The target is a helix-turn-helix DNA-binding domain protein.

Target sequence: MSEHHYSLTNRDLGRRLQQLRMAAGMSAETLSGAASPLLDGAPEVRQGFLNRVGLARIEGARRVLKYSEAVAIAKVLDIPVTAFTSDAAADAAAEVLARRHQEAS

Starting binder sequence: VSDLDELDPILGFMLWMAENALDALRAAGGDDDAVADVARAVAEIRDEIRRIRRERRRAPGGERARFERPLRRVKRILARIDDDVDDDQ

The predicted pose of the binder on its target:
């Protein structure tokens, strides 16, 4: 087992995803609906690949976050995908998202 | 900020995601052929990242654009892994 497993876990990624989504003021349904069409590869059924339930499972660490999903979510939120890689990066991105959301409101 | 501006953090994240997907597939008792395919893909990603890092050390002042194709290849391999991973896990 490589040492980089100690720096990231599925629980960390789920928690950071939820933090970022909430900072943006988005429901799981809204974020998954916006991110699903952006997934890499050949989409067959966009809404069947990432939906509200799948996103909730990722946030609860019951389902792994795929790299393509992290990229799509980061693009919807307009943050760097490295926002998922540490608590400090997630906190910084969440602050940006919260300010954008407040300004749009 | 482009992936080329944060190349080293992005490479590390992509490798971790690939290895995590393999670990999850194994933990769920994934099909032997799927496990072998994902393991091979992880090895391809690891090798490509090593090549990128060697090239960066060899010519640190070289053009960033030289990493566009290798980075795109790593992303394409990750998409393959995503296709092999069962969402029900």
């Amino acid at each position: 087992m490589s040492e980089h497993h100690y720096s990231l876990t599925n629980r960390d990624l789920g928690r950071r995803l939820q933090q970022l989504r909430m900072a943006a003021g988005m429901s799981a349904e809204t974020l998954s609906g916006a991110a699903s069409p952006l997934l890499d590869g050949a989409p067959e059924v966009r809404q069947g690949f990432l939906n509200r339930v799948g996103l909730a499972r990722i946030e609860g660490a019951r389902r792994v976050l795929k790299y393509s999903e992290a990229v799509a979510i980061a693009k919807v939120l307009d943050i760097p995908v490295t926002a998922f890689t540490s608590d400090a990066a997630a906190d910084a991105a969440a602050e940006v998202l919260a300010r954008r959301h407040q300004e749009a409101s | 900020v482009s992936d080329l501006d944060e190349l080293d953090p992005i490479l590390g994240f992509m490798l971790w995601m690939a290895e995590n997907a393999l670990d999850a597939l194994r933990a769920a008792g994934g099909d032997d052929d799927a496990v072998a395919d994902v393991a091979r893909a992880v090895a391809e990603i690891r090798d490509e990242i090593r090549r990128i890092r060697r090239e960066r050390r060899r010519a640190p002042g070289g053009e960033r654009a030289r990493f566009e194709r290798p980075l795109r290849r790593v992303k394409r391999i990750l998409a393959r892994i995503d296709d092999d991973v069962d969402d029900d896990q």

All structures and binding outcomes described here are computational predictions, not measurements.

The first step is E19P/N20E/L78Y/V85T. Taken together, these mutations appear to disfavor binding strongly in the prediction. In the starting binder, N20 hydrogen-bonds to target N10, L78 rests against target Y67, V85 lies along target K66, and E19 only grazes target H5. The variant cannot be placed reliably on the target. A proline within helix 1 is a plausible cause, since it interrupts backbone hydrogen bonding, but no single mutation can be blamed.

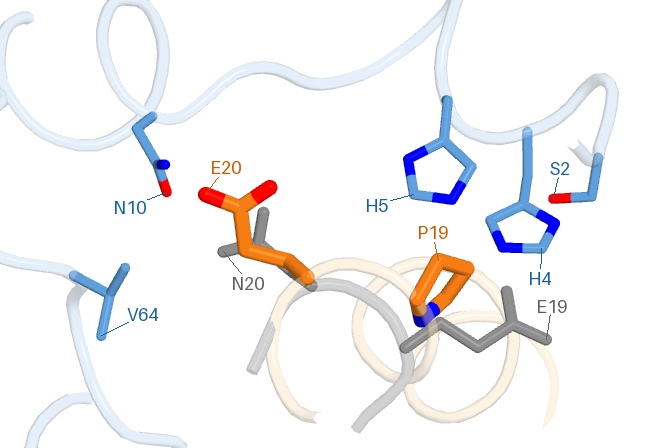
N20E and E19P are laid onto the earlier pose near target H5, N10 and V64, with old side chains gray, new ones orange and target residues blue. Each close-up shows one of several predicted models, with close polar atoms joined by dashes; a bond that most other predictions lack is treated as absent in the text.

The M14I/E19M/D23N/L78D variant shows greatly reduced predicted binding, again without a dependable binding geometry. Binder M14 and L78 both touch target Y67 in the starting design, whereas E19 and D23 contribute little contact. L78D would put a carboxylate where a hydrocarbon meets an aromatic ring, which may be the costliest of these changes. The starting design remains the current lead.

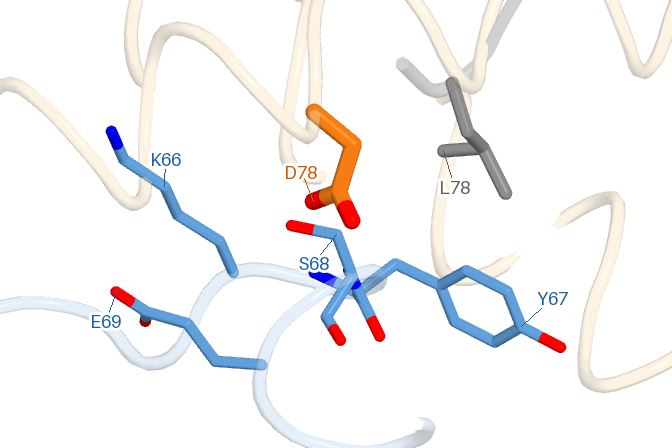
L78D is laid onto the earlier pose beside target K66, Y67, S68 and E69.

Here P9L is examined. Predicted binding is enhanced by it, and the variant becomes the current lead. Binder P9, in helix 1, only brushes target T82, whereas leucine reaches both T82 and Y6. The binder also settles differently: its K75 meets target Y67 and its D86 forms a salt bridge with target K66. Meanwhile, the hydrogen bonds from binder E6 to target T82, and from binder D82 to target K66 and the S68 backbone, disappear. The added nonpolar contact, perhaps with a more regular helix, seems to outweigh those losses.

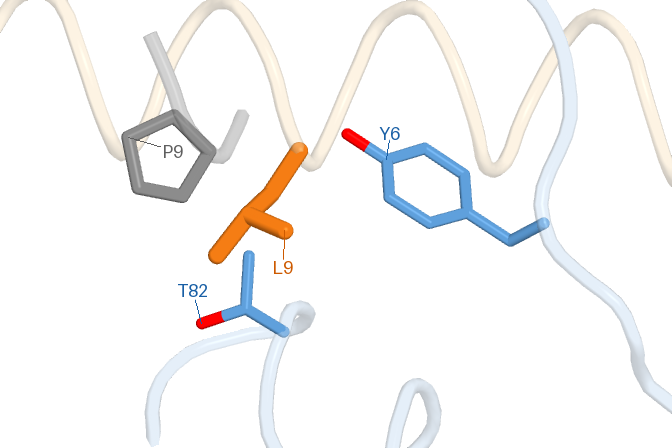
P9L is shown with target Y6 and T82.

Put simply, the next mutation, M17D, is predicted to make the binder stick far less tightly. Binder M17 extends from helix 1 across target L65, K66 and Y67, and with aspartate no credible complex emerges. A short, charged side chain probably cannot cover this surface and is costly to strip of water, even with a target lysine nearby.

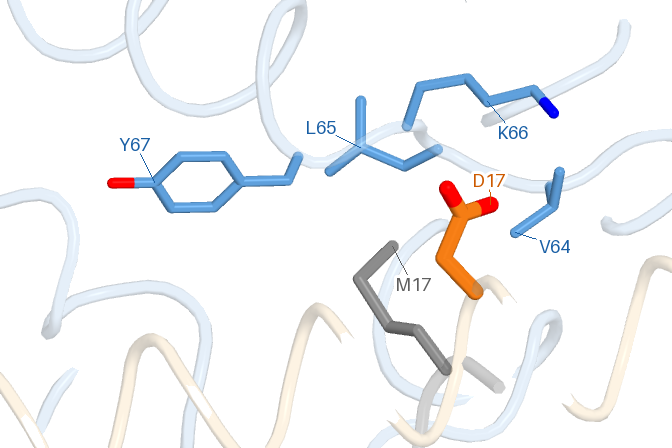
M17D is shown with target V64, L65, K66 and Y67.

Once E6Y/M17W/N20L is introduced, binding is expected to fall sharply relative to the current lead. The model finds no trustworthy arrangement of the partners. Binder E6 has only glancing contact with target P80 and T82, but the other positions are more engaged. Tryptophan may be too bulky and rigid for the space M17 occupies, and leucine cannot reproduce the hydrogen bond from N20 to target N10.

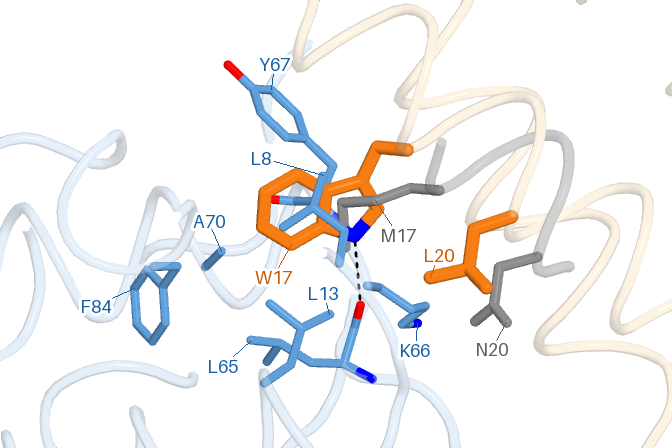
M17W and N20L are shown with target residues including L8, L13, L65, K66 and Y67.

Taken as a set, R53Y/R72K/D86W appears to disfavor predicted binding heavily. Binder R53 merely skims target H4, and R72 has no lasting contact. D86, in helix 3, pairs with the positive charge of target K66, which tryptophan cannot do. Losing that salt bridge is a reasonable suspect, although the variant yields no reliable complex in which to check.

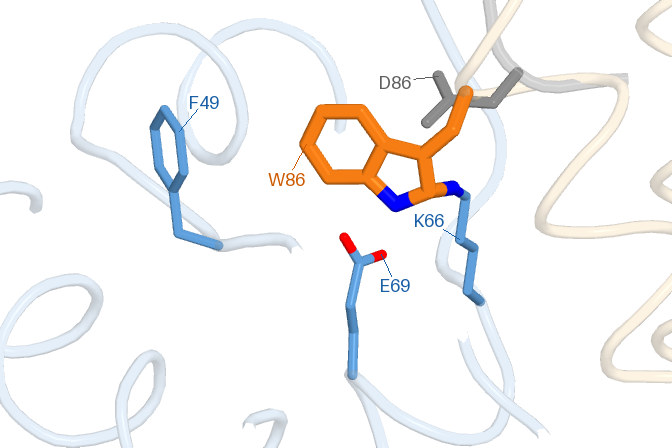
D86W is shown with target F49, K66 and E69.

The E63S variant shows essentially unchanged predicted binding and is not kept. Position 63 lies in a binder loop, and neither glutamate nor serine engages the target from there, so the neutral result fits its location.

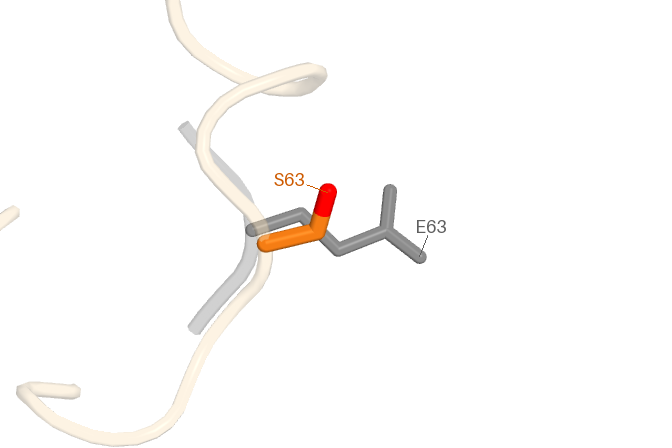
E63S is shown, with no target residue close enough to be drawn.

Here N20S is examined. Modelled binding is diminished by it. The binder's asparagine hydrogen-bonds to target N10, whereas serine loses that bond and only grazes target V64. A salt bridge appears between binder D87 and target R46, but the variant still falls behind. Polarity alone seems insufficient at position 20, where the reach and geometry of the amide probably matter.

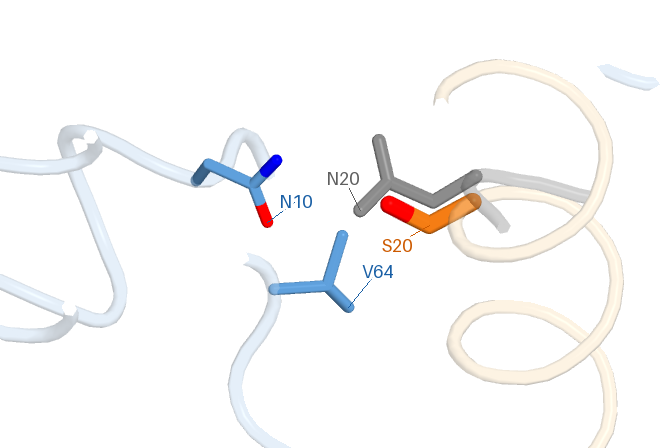
N20S is shown with target N10 and V64.

In short, D8E/F13L/A39D is predicted to make the binder stick more tightly, and all three mutations enter the current lead. Binder F13 touches target L8, L13, Y67, F84 and T85, while the smaller leucine retains L8, Y67 and T85. E8 gives up the backbone hydrogen bond that D8 makes with target Y6, and position 39 stays clear of the target.

Farther along helix 1, binder M17 gains contact with target L13 as binder W16 loses it. Binder N20 now nestles against target N10 and adds a hydrogen bond to the backbone of target L8. A smaller residue at position 13 may let the helix seat better, though this step does not isolate that effect.

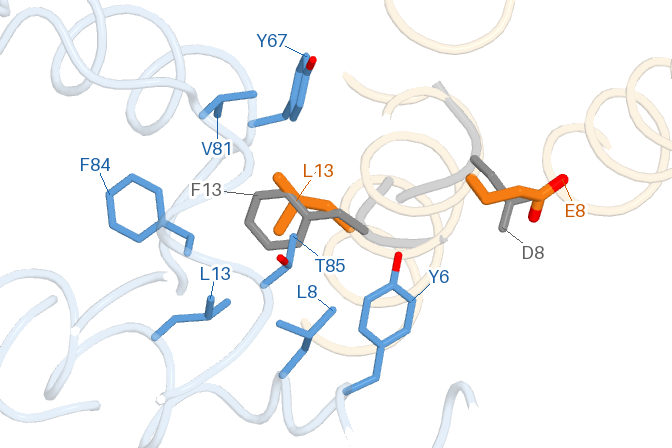
F13L and D8E are shown with target residues including Y6, L8, L13, Y67 and T85.

With M14I/W16H/K75Q in place, binding is expected to stay about level with the current lead, so these mutations are not carried forward. Each replacement keeps its partner: binder I14 and Q75 touch target Y67, and binder H16 touches target L8. Binder I10 also picks up target V81. In this combination, neither the large ring at position 16 nor the charge at position 75 seems essential. The tolerance of M14I also suggests that it is not the main cause of the loss in the second step.

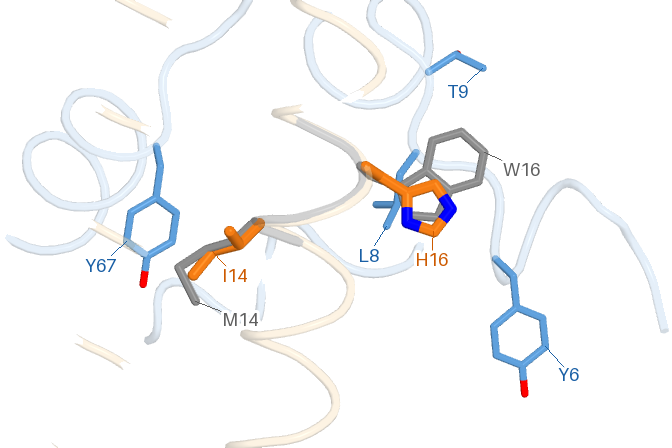
W16H and M14I are shown with target Y6, L8, T9 and Y67.

Taken on its own, E68D appears to disfavor binding strongly in the model. Neither residue at this position in binder helix 3 has a persistent contact with the target, so the contacts do not explain the result. Aspartate suits helices less well than glutamate, and an effect on the binder's own fold is possible.

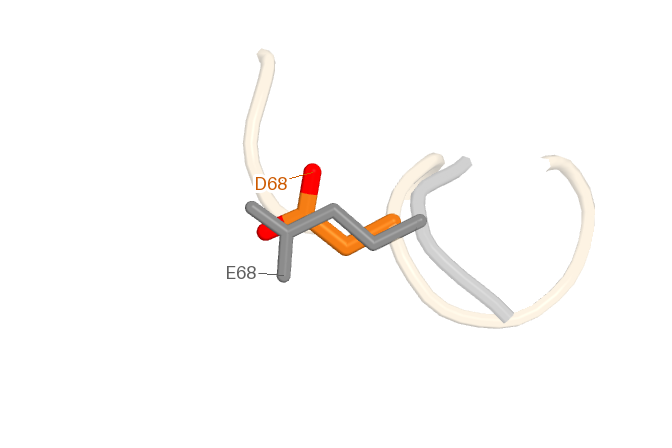
E68D is shown, with no target residue near enough to appear.

The D5E/W16H/A41L/D82N variant shows improved predicted binding and becomes the current lead. Binder H16 keeps the contact with target L8, and N82 lies against target K66 as aspartate does. Positions 5 and 41 remain out of steady contact. Binder I10 trades target T82 for Y67 and V81, which are plausible partners for its hydrocarbon side chain. W16H also belongs to an earlier neutral combination, and the gain cannot be assigned to any one mutation.

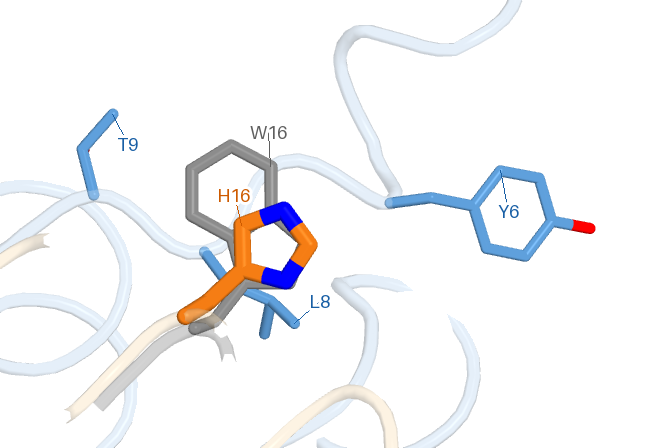
W16H is shown with target Y6, L8 and T9.

Here L9P/M17N/N82L is examined. Predicted binding is greatly diminished by it. Binder L9 touches target T82 and T85, but proline keeps only T85. N17 hydrogen-bonds to the backbone of target L65 and Y67 and still touches K66, yet loses methionine's contact with target L13. Binder L82 adds target E44 to its contact with K66.

The binder moves, gaining a hydrogen bond from its D3 to target Y67 and contacts from its E6 and I10 to target T82. It loses contacts from its I10 to target V81 and its L13 to target T85, along with the N20 bond to the target L8 backbone. New hydrogen bonds seem a poor exchange for the nonpolar fit along helix 1.

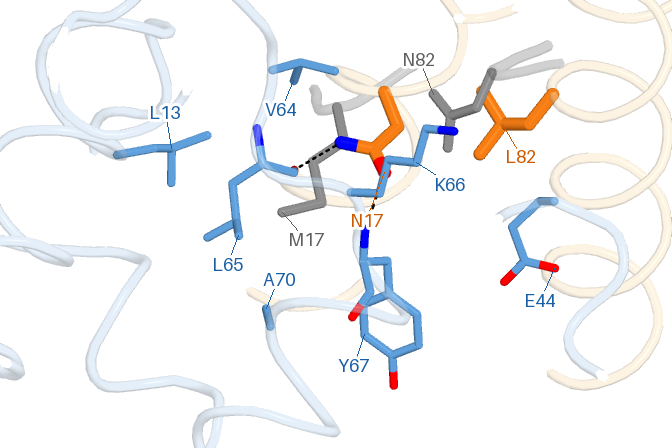
M17N and N82L are shown with target residues including L13, E44, L65, K66 and Y67.

Put simply, N20E/A24E/K75A is expected to make the binder hold on much less tightly. Binder N20 lies against target T9 and N10 and hydrogen-bonds to N10 and the L8 backbone. Glutamate, whose carboxylate cannot donate a hydrogen bond, only brushes target N10 and V64. Binder E24 gains a bond to the target V64 backbone, but A75 no longer reaches target Y67. As the binder repositions, its A79 and D83 leave target V45 and R46. The decline agrees with the N20S result, though the weakened helix 3 contacts may share the blame.

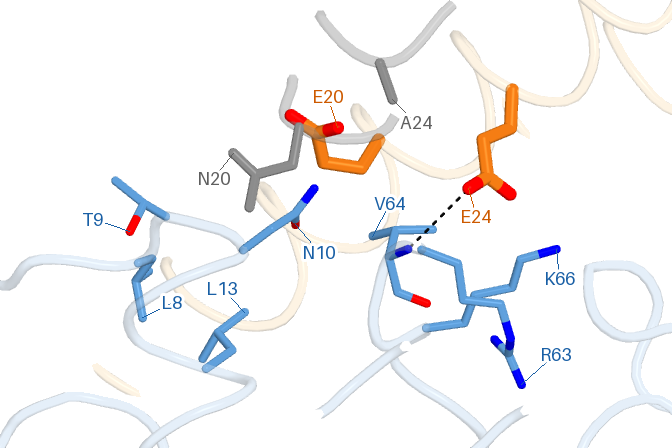
N20E and A24E are shown with target residues including L8, T9, N10 and V64.

Once the binder carries L13K, binding is expected to drop steeply relative to the current lead, and no convincing complex is obtained. The leucine at this position now sits against target L13, Y67 and T85. Lysine would bring a charge into largely nonpolar surroundings that accommodate both phenylalanine and leucine, which probably explains the loss.

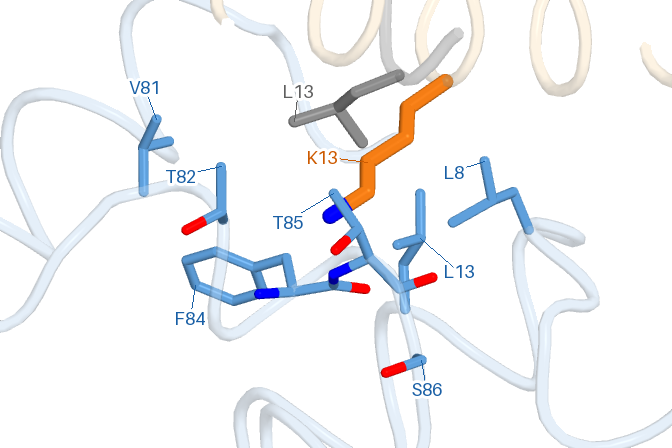
Binder L13K is laid onto the earlier pose among target residues including L8, L13, V81, F84 and T85.

Taken together, L9I/M17I/R76Q/D86R appears to disfavor predicted binding severely, leaving the binder's placement uncertain. Both isoleucines branch close to the backbone and may fit poorly where binder L9 meets target T82 and T85 and binder M17 spans target L13, L65, K66 and Y67. R76Q removes the charge that pairs with target E44, and D86R replaces the partner of target K66 with a like charge. Any of these could contribute.

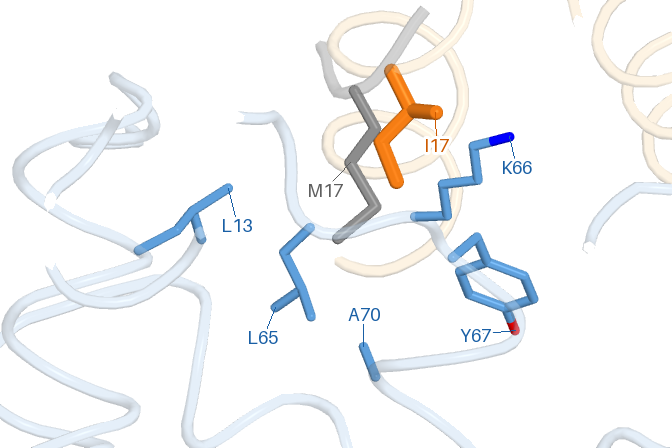
M17I is shown with target L13, L65, K66, Y67 and A70.

The best design overall carries D5E/D8E/P9L/F13L/W16H/A39D/A41L/D82N. It is predicted to bind far better than the starting binder, with a confidently modelled interface.

Final binder sequence: VSDLEELELILGLMLHMAENALDALRAAGGDDDAVADVDRLVAEIRDEIRRIRRERRRAPGGERARFERPLRRVKRILARINDDVDDDQ

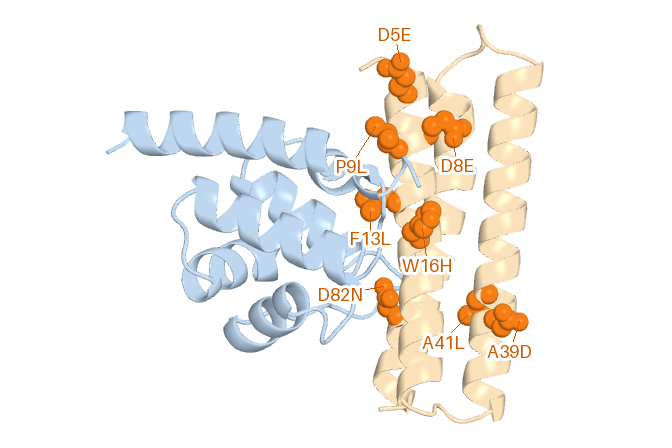
The whole final complex is shown with the target pale blue, the binder pale orange and the side chains that differ from the start as orange spheres.

For this target, the predictions favor a nonpolar face on binder helix 1. L9 covers target T82 and T85, I10 meets Y67 and V81, and binder L13 fits against target L13, Y67 and T85. Position 17 favors a long, flexible methionine reaching target L13 and L65 through Y67, and every variant replacing it fares much worse. Position 20 favors asparagine, which bonds to target N10 and the L8 backbone. There appears to be more latitude at position 14 (methionine or isoleucine, against Y67) and position 16 (tryptophan or histidine, against L8).

On helix 3, the favored design sets L78 and K75 against target Y67, A79 against V45, N82 against K66 and D83 against R46. Complementary charges pair binder R76 with target E44, D86 with K66 and D87 with R46, although no step tests these salt bridges singly. The predictions argue against charge at binder positions 13 and 17, proline in helix 1, replacing N20, and aspartate at position 68 despite its lack of target contact.